Q: What is the starting design, and how does it sit?

A: It is a nanobody against a bacterial KaiB domain-containing protein. All structures and binding outcomes here are predictions, with no affinity measurements behind them.

Target: MSKKPRDKTATYDRALAKADAQVYVLRLCISGMTPRSRAALVNLKKICETYLKGQYQLEVIDLYQQPGLAAKHQILATPTLLKTVPPPLRRLIGDLSDTTGSLRRLGVSVETKAT

Starting nanobody: EVQLVESGGGLVQAGDSLRLSCTASGRTSSIYSVAWFRQAPGKEREFVSVIRLSDGRTDYADSVRGRFSISADSAKNTVYLQMNSLKPEDTAVYYCAVSLIRLSGPSTDAIFFSHWGQGTQVTVSS

Folding the sequences together gives this model.
Amino acid sequence: MSKKPRDKTATYDRALAKADAQVYVLRLCISGMTPRSRAALVNLKKICETYLKGQYQLEVIDLYQQPGLAAKHQILATPTLLKTVPPPLRRLIGDLSDTTGSLRRLGVSVETKAT
Amino acid sequence: EVQLVESGGGLVQAGDSLRLSCTASGRTSSIYSVAWFRQAPGKEREFVSVIRLSDGRTDYADSVRGRFSISADSAKNTVYLQMNSLKPEDTAVYYCAVSLIRLSGPSTDAIFFSHWGQGTQVTVSS
Repeated sequence: MSKKPRDKTATYDRALAKADAQVYVLRLCISGMTPRSRAALVNLKKICETYLKGQYQLEVIDLYQQPGLAAKHQILATPTLLKTVPPPLRRLIGDLSDTTGSLRRLGVSVETKAT
Repeated sequence: EVQLVESGGGLVQAGDSLRLSCTASGRTSSIYSVAWFRQAPGKEREFVSVIRLSDGRTDYADSVRGRFSISADSAKNTVYLQMNSLKPEDTAVYYCAVSLIRLSGPSTDAIFFSHWGQGTQVTVSS
């Protein structure tokens, strides 16, 4: 949620949001909730809430429930994270345990936390 | 930030009914689904029921299907669990939880839920 009512800063916040407000469309494809898929989801939730808060839409797709989507999205292994927005398309296979590598491959700019 | 407050728990006799409420506040527009979980002493937390807010689809644990009913009142940011025909086995702390993750089907796994209430005790005497 935005700050308190967005009055005096609302126009500036909207301009900043337009400049920074990329919505990341992310789909985590799994084949049941295996230990590796559980780890991927834990790591992905951390990435989203730490670096993409308010800027993501996350879907989890269980290919046992929707098997046609594996072919549609060319998913060869699970877990696989698919980022379609913003372009280009990225596929990250595995449990996403390398946070820095995952952010780089997703094209996510990391703000320095030291300050 | 999403905050959840459960209410409606208590001590009842077998066969009685109770209605639990879960009221959400804060950034409620990000909530995709709301679930109830429960935990009896010495046992693992288990799924009870879930409602997907986008279309109202629901799911239930087999142990409560036909006896419990979940519903939502979006105008009040509140989800209800109507518990009928209560049994001593239903005794537990009941937790409301929300998910910010879209699923293709209903989710029963706690890993999909990120914000949890503090719980409300339901005790069913035999």

Numbering is sequential along each chain, with no antibody scheme. The binder's CDR3 lies across a target helix and strand. Its R102 pairs backbones with target strand residues L58 and V60, while I101, L103, I111 and F112 cover a largely hydrophobic patch. Binder D109 forms a salt bridge with target R38. Each trial changes the incumbent, the best design up to that point.

Q: What does S104P/F112L, in CDR3, do to the predicted strength of the complex?

A: Weakens it. Proline settles against target V60 and Q65, which serine only grazed. But leucine, unlike phenylalanine, misses target V60, and binder L103 loses that contact too. Poorer hydrophobic coverage may be responsible, though this trial cannot separate the changes.

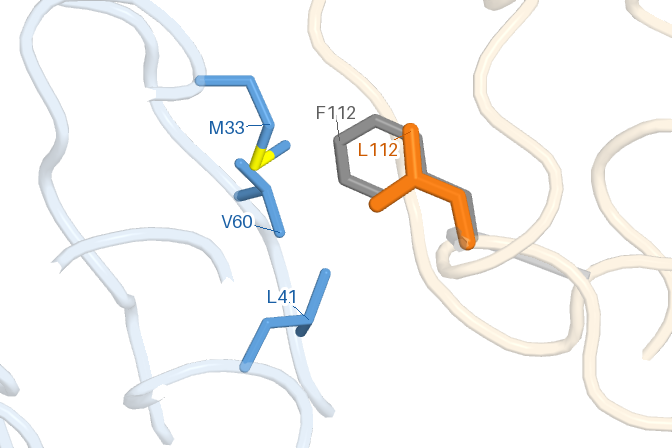
F112L beside target M33, L41 and V60, with the old side chain gray, the new one orange and target residues blue. Only one of the repeated predictions is pictured each time, with dashes for its possible hydrogen bonds; the text follows the consensus of the predictions, so the two can differ.

Q: Is the nanobody predicted to be a worse binder after L100A/D109W in CDR3?

A: Yes, far worse, with no reliable placement on the target. L100 only brushed target E49, Y56 and L58, whereas D109 paired with target R38. Trading that negative charge for a bulky ring is a plausible cause, but L100A could contribute.

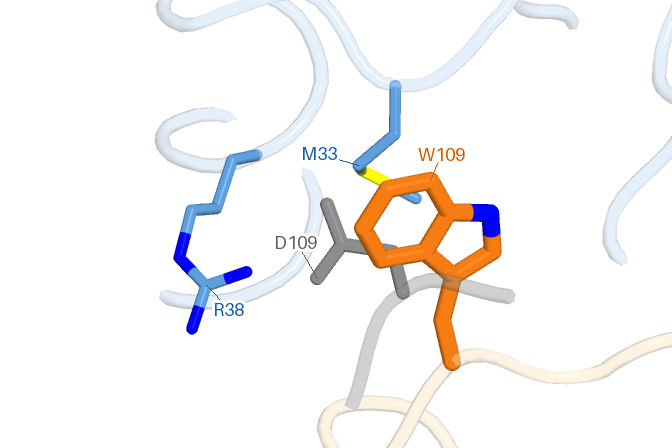
D109W with target M33 and R38.

Q: In what direction, if any, would S104P alone move predicted binding?

A: It stays about put, so the starting design remains the incumbent. Serine skims target V60, Q65 and Q66, and proline skims the first two. This tolerance points toward F112L as the liability in the earlier pair.

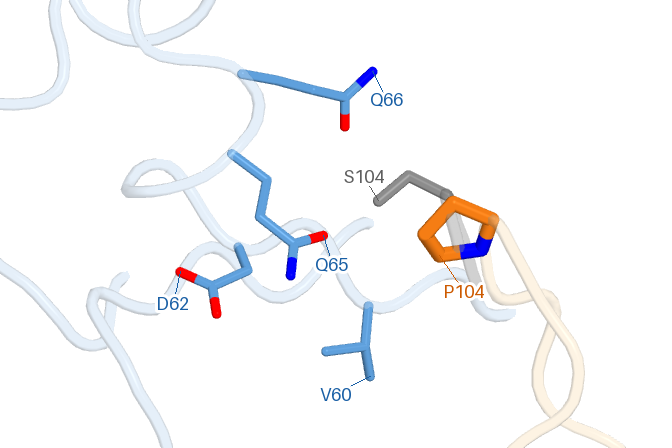
S104P near target V60, D62, Q65 and Q66.

Q: Does Y32Q/S104A leave the target bound more firmly in the model?

A: Yes, more firmly, and this becomes the incumbent. Position 32, in CDR1, has no persistent target contact before or after, and A104 keeps only a faint touch on target Q66. The contacts do not explain the gain or assign it to either change.

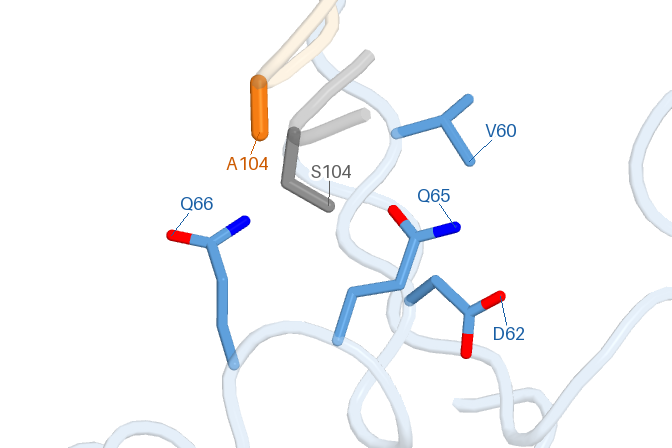
S104A near target V60, D62, Q65 and Q66.

Q: What does L103A/I111M do to the computed strength of the complex?

A: Weakens it. Alanine scarcely reaches target V60, where leucine rested. Methionine retains isoleucine's contacts with target R38 and L41 and its backbone hydrogen bond to K45, but loses V42. Binder F113 gains a backbone bond to target K45, apparently too little to offset the thinner packing.

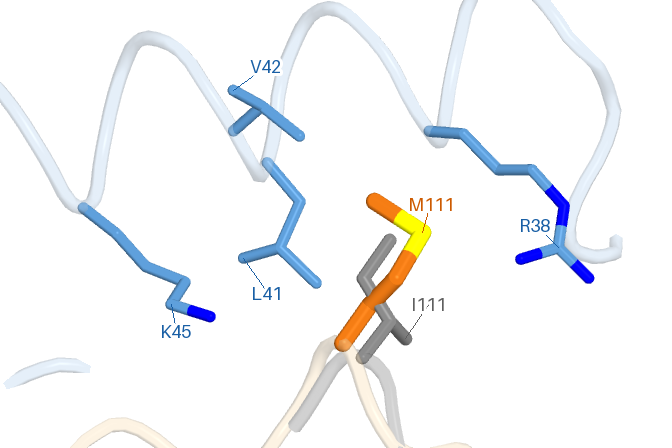
I111M among target R38, L41, V42 and K45.

Q: Is predicted binding worse after I101V?

A: Yes, far worse. Valine still meets target L58 and V60 but no longer K45. Since it is only one carbon smaller than isoleucine, the result suggests that this spot needs very close filling.

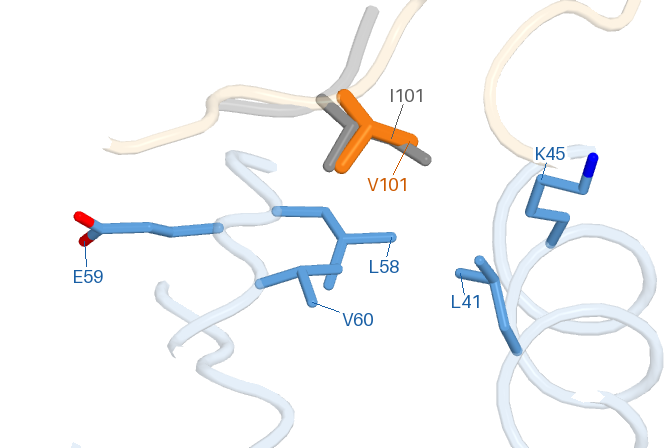
I101V among target L41, K45, L58, E59 and V60.

Q: Which way, if any, would Q32R/L100N move modelled binding?

A: Neither way to speak of, and the incumbent stays. R32 comes just within reach of target Q57, and N100 turns leucine's glancing contacts into a hydrogen bond with target Y56. Meanwhile, binder R27 loses a salt bridge with target E49, and I101 its contact with target K45. Gains and losses may cancel, though that lost K45 contact now looks insufficient to explain I101V.

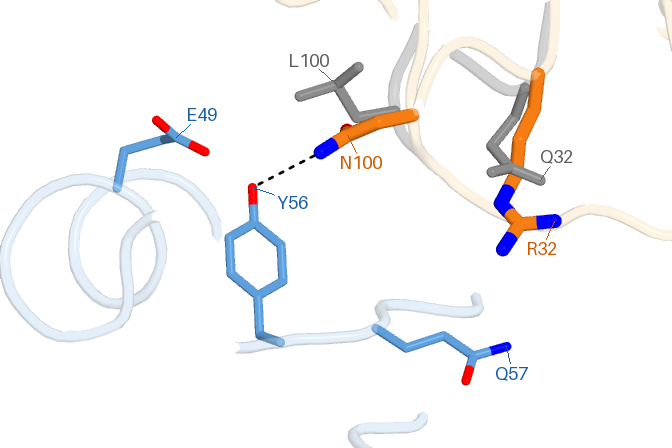
L100N and Q32R with target E49, Y56 and Q57.

Q: Is the target expected to be held more firmly with L103A/D109E?

A: No, about as firmly, so neither change is kept. Glutamate preserves the salt bridge to target R38, while A103 again largely gives up target V60. Target M33 passes from binder F112 to I111, binder R27 meets target G54, and F113 gains its backbone bond to target K45. Unless these shifts mask a cost, L103A is tolerated, which casts suspicion on I111M in the earlier pair.

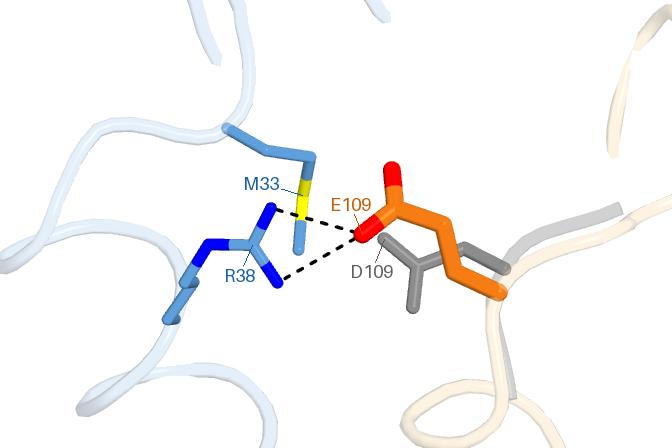
D109E with target M33 and R38.

Q: What does R102Y do to the strength of the modelled complex?

A: Weakens it. Tyrosine keeps the backbone hydrogen bonds to target L58 and V60 and still lies against E59, so the contacts show no cause. Arginine's positive charge may simply suit that acidic neighbour better.

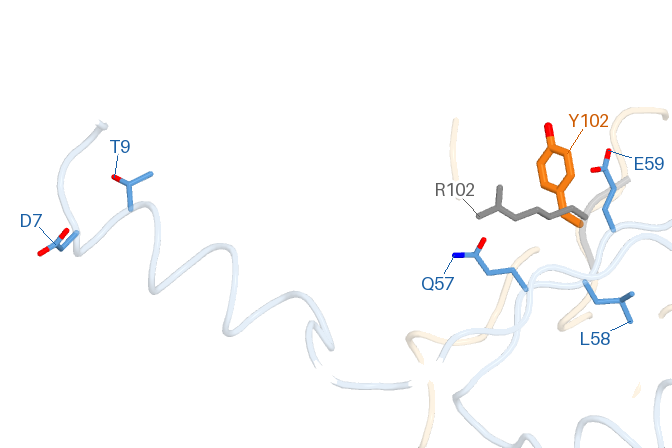
R102Y with target D7, T9, Q57, L58 and E59.

Q: Is the binder predicted to be worse after I101F/I111V?

A: Yes, far worse. F101 adds target L41 to isoleucine's partners. V111 trades target V42 for M33, keeping R38, L41 and the backbone bond to K45. More contacts need not mean a better fit: the ring may crowd the patch, or valine may underfill it.

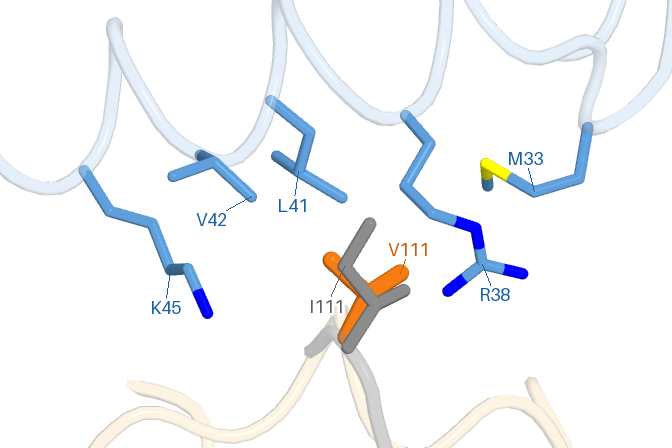
I111V among target M33, R38, L41, V42 and K45.

Q: In what direction, if any, would F112L alone move computed binding?

A: Sharply downward. Leucine keeps target M33 and L41 but again loses V60. With the change isolated, the likely explanation is that phenylalanine's broad ring spans a hydrophobic surface that leucine cannot cover.

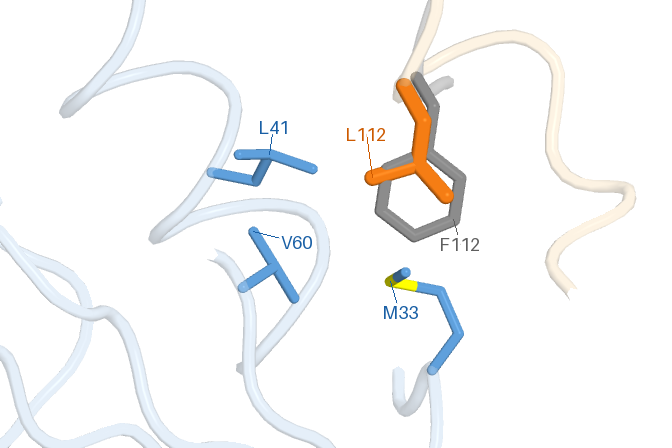
F112L beside target M33, L41 and V60.

Q: Does R52K, in CDR2, leave the target bound more firmly in the prediction?

A: Yes, more firmly, and it joins Y32Q/S104A in the incumbent. Both side chains are positive and neither makes lasting contact with the target. An indirect effect on the binder's loops is possible, but the contacts offer no explanation.

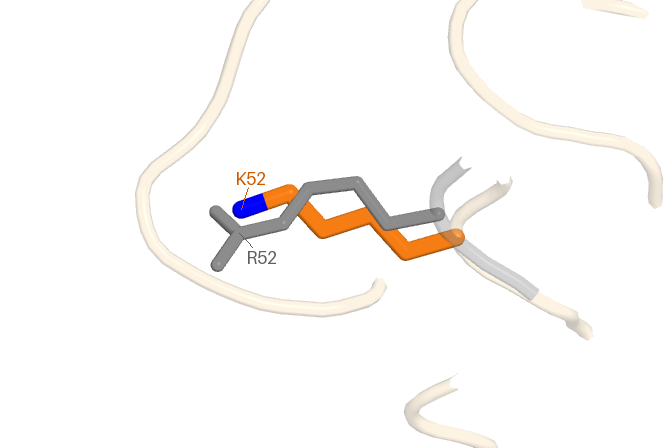
R52K, with no target residue close enough to be drawn.

Q: What does R27D/I111W do to the predicted strength of the complex?

A: Weakens it greatly, leaving no dependable binding arrangement. R27, in CDR1, formed a salt bridge with target E49, which aspartate would tend to repel. Tryptophan may also be too large for isoleucine's place against target R38, L41 and V42. Either could be responsible.

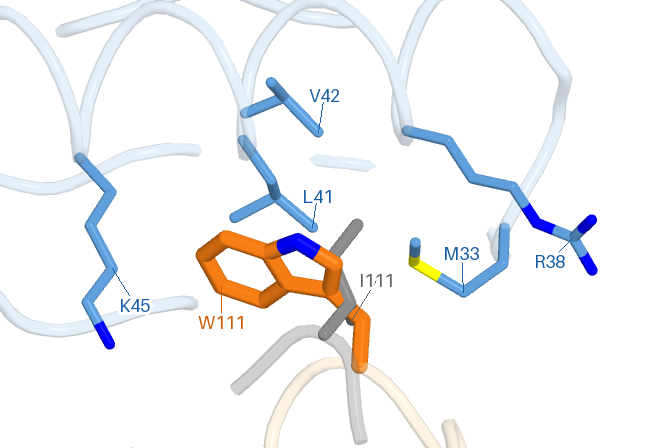
I111W with target M33, R38, L41, V42 and K45.

Q: Is modelled binding worse after I101K/R102K?

A: Yes, far worse, and again the binder cannot be placed with confidence. R102K conserves the charge beside target E59. I101K is the likelier culprit, since it would put a positive charge against hydrophobic target L58 and V60 and near positive K45, but neither change is isolated.

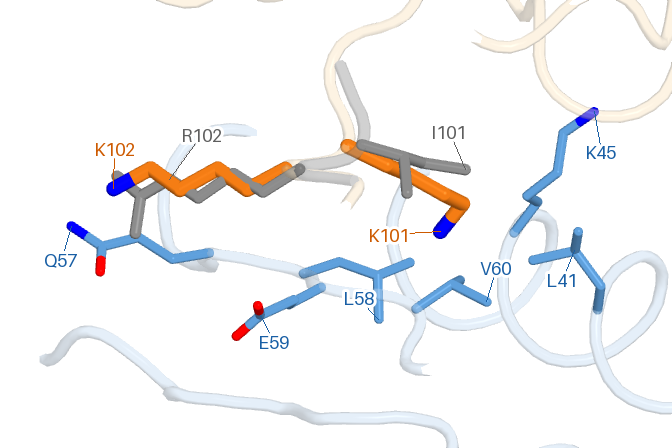
I101K and R102K, laid onto the earlier design's pose, with target L41, K45, Q57, L58, E59 and V60.

Q: Which way, if any, would R27Y/R102L move expected binding?

A: Downward. Y27 rests against target K53 in place of arginine's salt bridge with E49. L102 retains the backbone pairing and the contact with target E59. Both changes remove a positive charge near a target glutamate, which fits the R102Y result, though their shares are unknown.

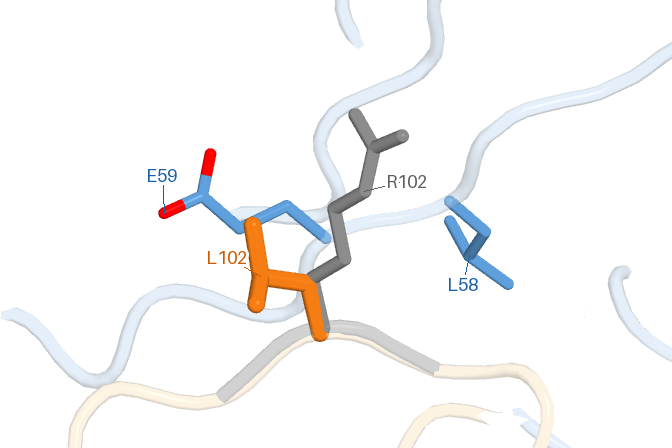
R102L with target L58 and E59, the old binder laid onto the new pose.

Q: Is the target predicted to be bound more firmly with G105K/T108S in CDR3?

A: Yes, more firmly, and both changes enter the incumbent. Lysine lightly touches target Q65, where glycine had no regular partner, and position 108 has no stable target contact either way. So faint a contact hardly explains the gain, and neither change can take the credit alone.

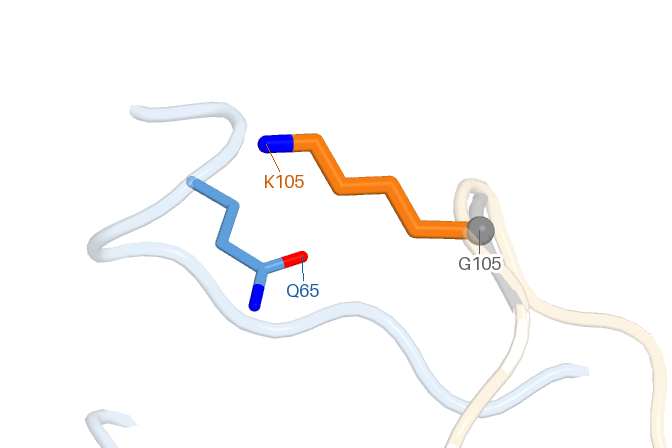
G105K near target Q65.

Q: Which design is best overall?

A: The one carrying Y32Q/R52K/S104A/G105K/T108S, predicted to bind far better than the start.

Final nanobody: EVQLVESGGGLVQAGDSLRLSCTASGRTSSIQSVAWFRQAPGKEREFVSVIKLSDGRTDYADSVRGRFSISADSAKNTVYLQMNSLKPEDTAVYYCAVSLIRLAKPSSDAIFFSHWGQGTQVTVSS

Its confidently modelled interface retains the original CDR3 anchors. In addition, binder R102 hydrogen-bonds to target Q57, F113 makes a backbone bond to target K45, and framework E1 rests against target K53.

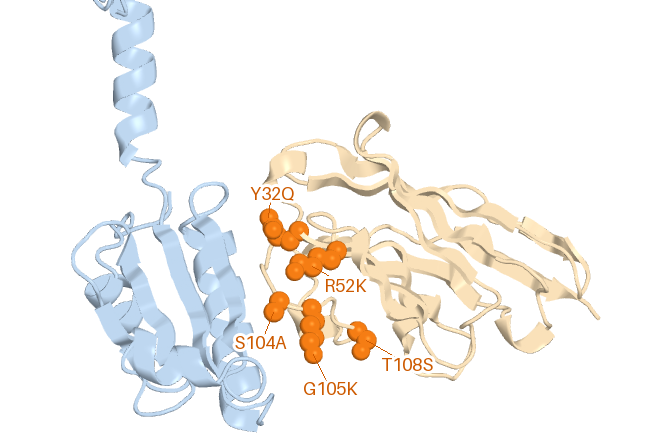
The whole final complex, with the target pale blue, the binder pale orange and side chains that differ from the start as orange spheres.

Q: What does this target want from a binder?

A: The predictions favor closely fitted hydrophobic side chains: isoleucine at binder 101 against target K45, L58 and V60, and phenylalanine at 112 across target M33, L41 and V60. Isoleucine also seems best at 111, against the helix, although it was only changed in pairs. Alongside these, they favor backbone pairing with the target strand, arginine at binder 102 beside target E59, and probably an acidic residue at 109 for target R38.

They argue against shrinking 101 or 112 and against removing the charge at 102. Less certainly, they discourage bulky rings at 101, 109 or 111, a positive charge at 101 and a negative one at 27. Binder positions 103 and 104 look more forgiving, and every predicted gain comes from positions with little or no direct target contact, with the core left intact.